Q: What is the target?

A: It is a cupin domain-containing protein from an Actinomycetes bacterium, possibly just one domain. The site spans several strands and their adjoining loops.

Q: Here is the target sequence: MTSYRLVDAADFEGRRKPVARELGARAVKLNQFDSQPGQGGHEHDERESGQEEVYVALRGSGVLRVDGEEVPLEPGRYVLVEPEATRQVVAGPEGLSYAVVGAVVESGS

The starting binder is this nanobody: QVQLQESGGGLVQAGGSLRLSCAASGNISKIVYVGWYRQAPGKEREFVAAISNRGTGYYADSVKGRFTISRDNAKNTVYLQMNSLKPEDTAVYYCASIARQYWGQGTQVTVSS

Here is the predicted structure of the unmutated complex.
Amino acid sequence: MTSYRLVDAADFEGRRKPVARELGARAVKLNQFDSQPGQGGHEHDERESGQEEVYVALRGSGVLRVDGEEVPLEPGRYVLVEPEATRQVVAGPEGLSYAVVGAVVESGS
Amino acid sequence: QVQLQESGGGLVQAGGSLRLSCAASGNISKIVYVGWYRQAPGKEREFVAAISNRGTGYYADSVKGRFTISRDNAKNTVYLQMNSLKPEDTAVYYCASIARQYWGQGTQVTVSS
């Protein structure tokens, strides 16, 4: 058994790619999303999970809306979103590929 | 909260020009993408153009070279300059933030032959 596992984004179909799940990660959550121009995810929060999330653009650009405030999401920008904040990502006119890295906030819950 | 309002529609002859304005009630620089969409009677709403908060413009193929989108943050306004208008450009034009997917009442543009 090797000390690492790998997947490629091409191994997944669809907009949402549950990378950490496919890798069998136990502590870190990671999903990649490949969104078409103007495509948006659902507006939601992470209150029930208690997860903080970091949003990372991989290709293209878009907007991350957090509690009504628009934040540009583009390669080289990293955005931490607290569990209780309402968030939504919408791809810009050229589309957006992004990842969301999540973990439960360290209070031991 | 920023609100957007369209103006500048009207009747124009084919080959003519028209400039649409999208005025913001708040600080338009907080909106990452402002776009124009249009819907002709009996047709689906379609993307026309968008401009980023960095000033990069994006255009549908059907309007490239004829339409120019611009952004004036000091005036809280986005403009769509429409040149060489054709009858097929006839539609209601909507200004929207891409993230909000807002579709207000719009402004009518009618291009007569």

How do they meet?

A: Numbering each chain sequentially, without an antibody scheme, the binder's CDR loops face target strand residues such as V63 and E70, and loop residues such as E74 and P93. Every structure here, and every gain, loss or lack of change, is computed rather than measured.

Q: What does I98Q in CDR3 do?

A: It makes a much poorer predicted binder. I98 rests against target G38, G92 and P93, and with glutamine the binder has no reliable placement. A polar amide probably suits this largely nonpolar patch badly.

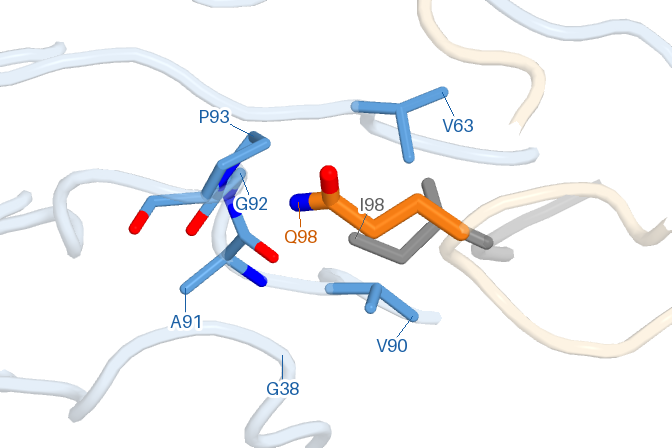
I98Q overlaid on the earlier pose near target G38, G92 and P93, with the old side chain gray, the new orange and target residues blue. In every panel, a dashed line is a polar contact in that particular model; the description keeps to bonds found in a majority of the models.

Q: And R54K in CDR2?

A: Predicted binding is about the same, so R54 stays. Lysine preserves the salt bridge to target E74 and avoids arginine's closeness to the positive target R77, without evident benefit.

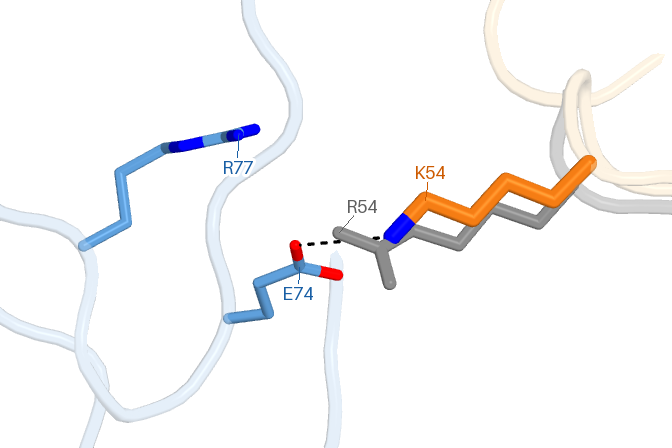
R54K beside target E74 and R77.

Q: What about K30S, A50L and Y58E together?

A: This variant is a far poorer predicted binder, and its pose is uncertain. K30 and A50 only graze the target, whereas Y58 in CDR2 lies against target P93 and E94. Glutamate there might repel E94, but no mutation can be singled out.

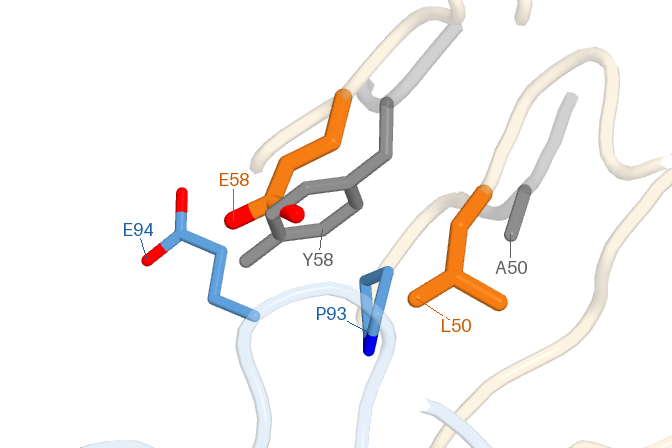
Y58E and A50L near target P93 and E94.

Q: How do Y33D, I98V and R100Y fare?

A: They give a much poorer predicted binder that cannot be placed confidently. Y33 in CDR1 hydrogen-bonds to target S61 and, with I98, covers target G92 and P93, while R100 has no steady partner. Shrinking both covering side chains may be the cost.

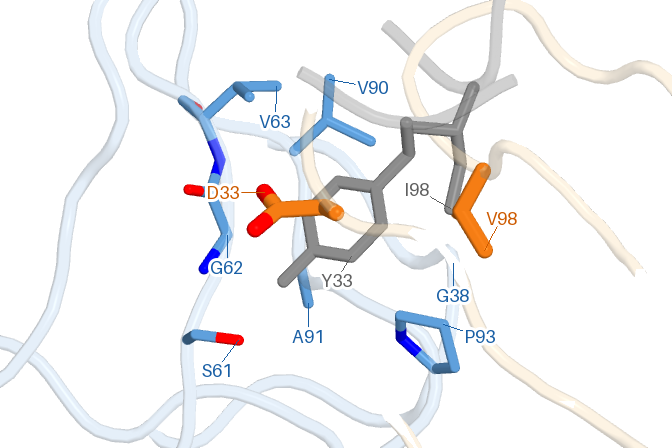
Y33D and I98V near target G38, S61 and P93.

Q: What happens with S97N in CDR3?

A: It is a better predicted binder and becomes the best design so far. Serine hardly reaches target E70, while the longer asparagine donates a hydrogen bond to it. Binder A50 and R100 also settle against target P93 and R65 respectively, though I98 leaves target G38 and G92.

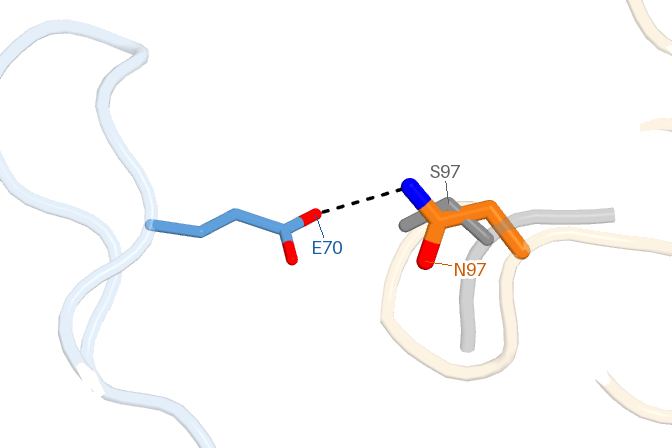
S97N beside target E70.

Q: And adding N53Y in CDR2?

A: That yields a better predicted binder, and it is carried forward. Asparagine only brushes target P72. Tyrosine lies against that proline and hydrogen-bonds to target E74 and R77, so a ring with a polar tip seems to suit this mixed surface.

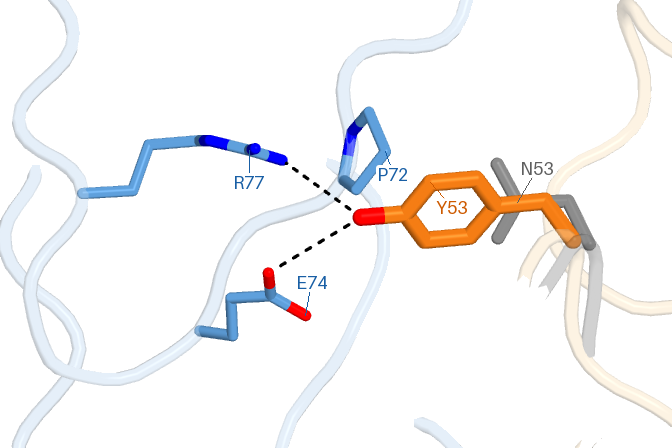
N53Y with target P72, E74 and R77.

Q: What does V32F do in CDR1?

A: The result is a far poorer predicted binder, with no dependable pose. V32 nestles among target V63, E70 and P72, with a backbone hydrogen bond to E70. Phenylalanine is probably too bulky for such a close approach.

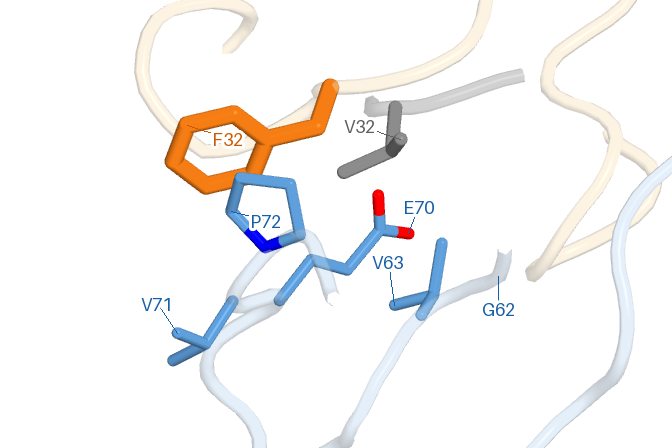
V32F among target V63, E70 and P72.

Q: How about Y53R?

A: It is a much poorer predicted binder than the best design so far. Arginine still touches target P72 but loses tyrosine's hydrogen bonds to target E74 and R77. Its charge may also be unwelcome near R77.

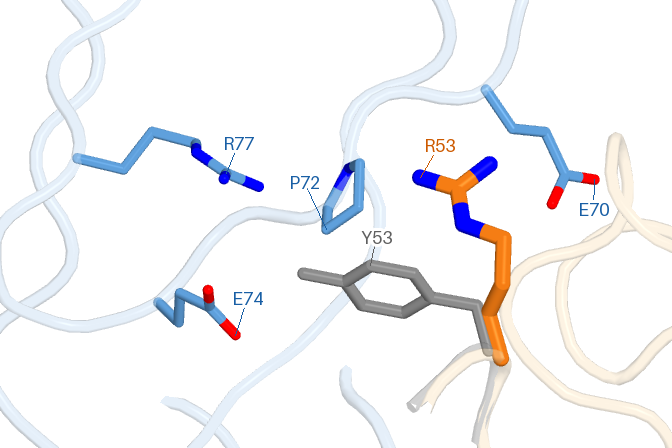
Y53R near target P72, E74 and R77.

Q: Suppose Y53R comes with N97S and Q101N?

A: That too is a far poorer predicted binder. The hydrogen bonds from position 53 again vanish, although binder R100 gains a salt bridge to target E70. Position 101 has no steady contact either way. Here serine 97 also hydrogen-bonds to E70, so that bond is not unique to asparagine.

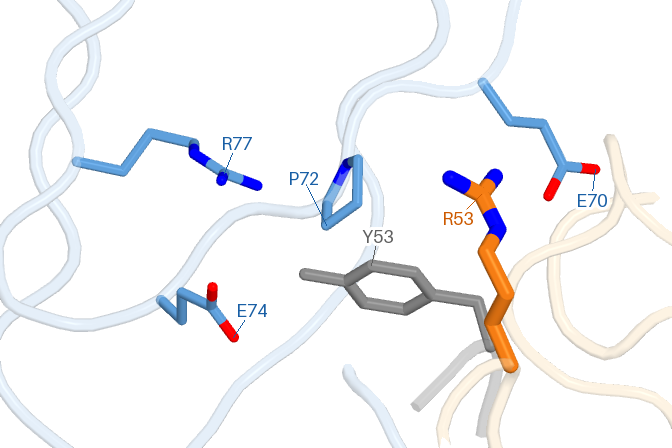
Y53R in the combined variant, near target E70, P72, E74 and R77.

Q: What of I31N, Y53A and Y58Q?

A: They make a much poorer predicted binder, whose placement is unresolved. I31 only skims target E70, but the tyrosines lie against target P72 and P93. Losing those rings plausibly hurts, though the three effects cannot be separated.

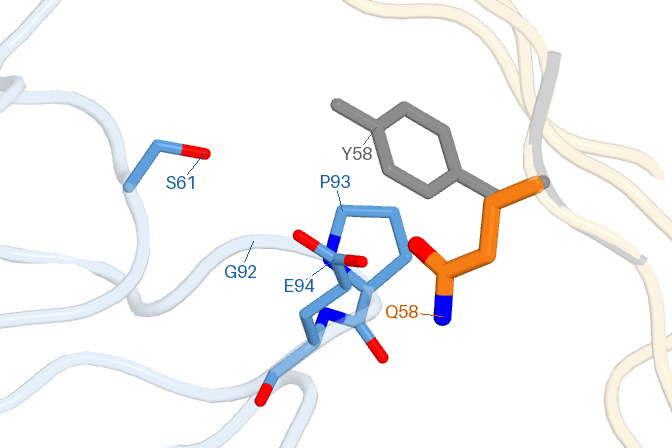
Y58Q overlaid on the earlier pose near target P93 and E94.

Q: And V32I, Y33K and Y58I?

A: This is a far poorer predicted binder, lacking a trustworthy pose. It enlarges the valine beside target V63 and removes both tyrosines around target P93, replacing one with a charge. Any of these could contribute.

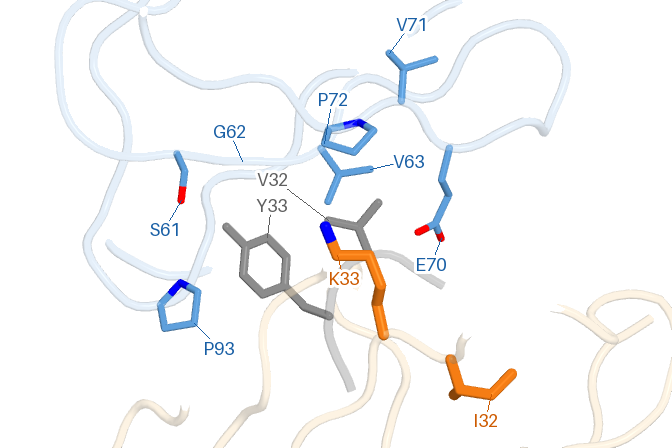
Y33K and V32I overlaid on the earlier pose near target V63, P72 and P93.

Q: What does A99D do in CDR3?

A: It produces a much poorer predicted binder. Alanine sits against target V63 and V90. Aspartate gains a salt bridge to target R65 but loses V63. Binder Y33 also leaves V63, R100 leaves R65, and N97 loses its bond to target E70. A larger, charged group apparently disrupts this hydrophobic spot.

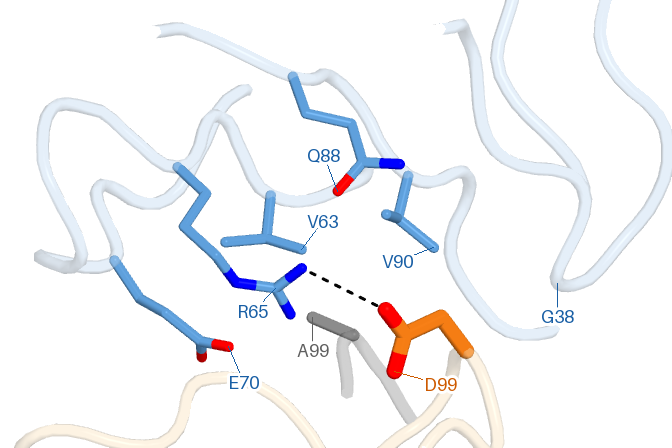
A99D near target V63, R65 and V90.

Q: How do Y33F, R54K and R100S fare together?

A: They give a better predicted binder, now the best design so far. F33 gives up the hydrogen bond to target S61 but still covers target G62, V63, G92 and P93. K54 keeps the salt bridge to target E74, and S100 makes no steady contact. Binder A50 regains target P93, and Y58 gains a hydrogen bond to target E94. Removing arginines near target R77 and R65 may ease repulsion, but R54K alone is neutral earlier, and no single mutation can take the credit.

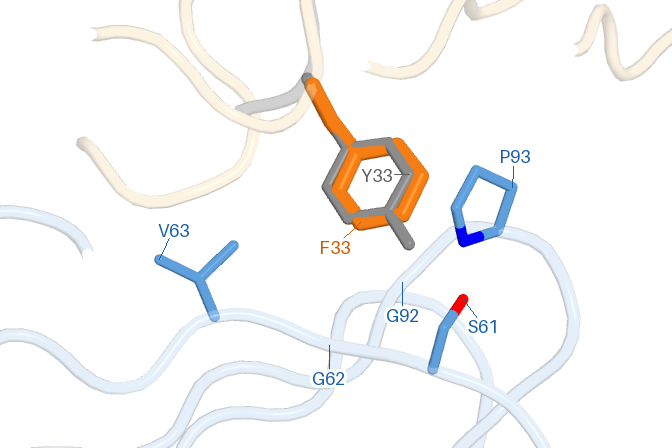
Y33F near target S61, G62, V63, G92 and P93.

Q: What about A99Q on that background?

A: The variant is a far poorer predicted binder. Glutamine keeps target V90, but both it and binder F33 lose target V63, even as N97 and the I98 backbone gain hydrogen bonds to target R65. As with aspartate, this suggests a spot suited to something small and nonpolar.

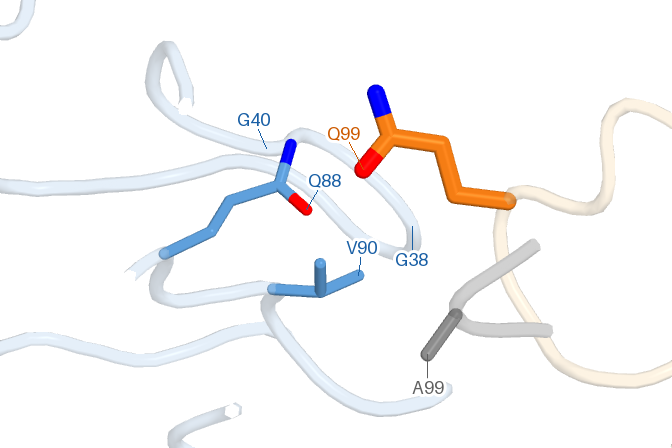
A99Q near target G38, Q88 and V90, with the old binder overlaid on the new pose.

Q: And Y58F?

A: It is a comparable predicted binder, so Y58 stays. Phenylalanine drops the hydrogen bond to target E94 but still lies against P93 and E94, suggesting that the ring matters more than the hydroxyl.

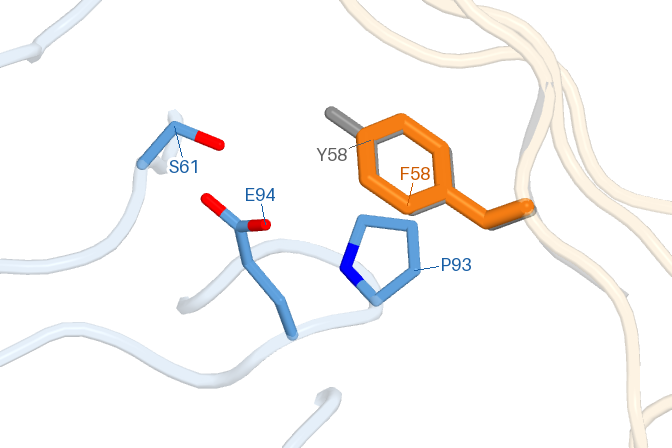
Y58F beside target P93 and E94.

Q: What does I31G do in CDR1?

A: It makes a much poorer predicted binder. Both residues merely graze target E70, so the contacts do not explain this. Glycine might loosen the loop carrying binder V32 and F33.

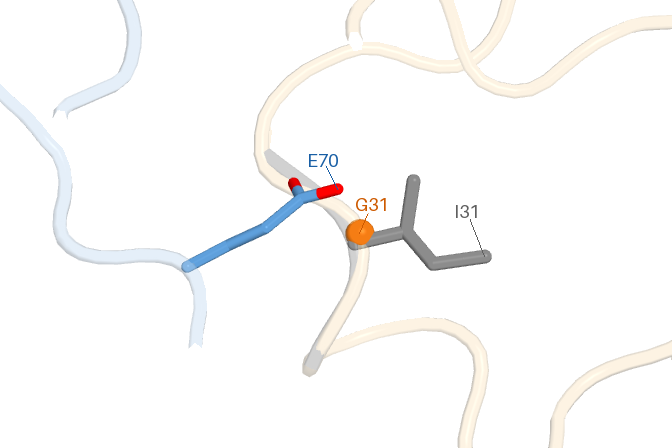
I31G near target E70.

Q: Which design is best overall?

A: The one carrying Y33F, N53Y, R54K, S97N and R100S. It is a far better predicted binder than the start, with a confidently modelled interface. Its sequence is: QVQLQESGGGLVQAGGSLRLSCAASGNISKIVFVGWYRQAPGKEREFVAAISYKGTGYYADSVKGRFTISRDNAKNTVYLQMNSLKPEDTAVYYCANIASQYWGQGTQVTVSS

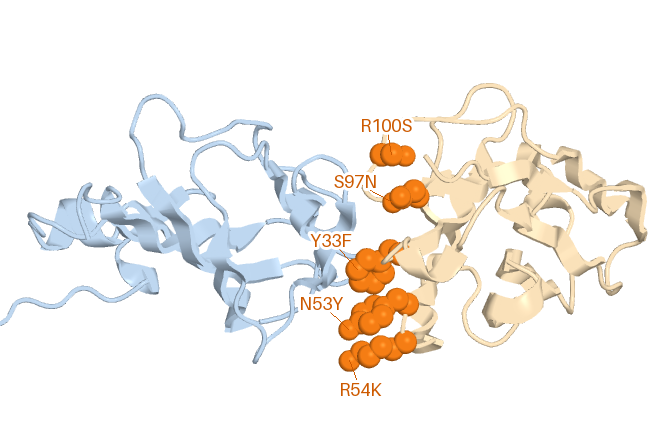
The whole final complex, with the target pale blue, the binder pale orange and side chains that differ from the start as orange spheres.

Q: So what does this target want from a binder?

A: The predictions favor aromatic rings against its prolines: binder F33 and either tyrosine or phenylalanine at 58 around target P93, and Y53 on target P72, where it also hydrogen-bonds to E74 and R77. They favor compact nonpolar side chains at binder V32 and A99 beside target V63, and a hydrophobic I98 by target G92 and P93. Asparagine at binder 97 pairs with target E70, and lysine or arginine at 54 with target E74.

They disfavor a bulky ring at binder position 32, glutamine at 98, larger polar residues at 99, arginine at 53 and glycine at 31. In these models, a new salt bridge or hydrogen bond does not appear to make up for disturbing the close fit around target V63.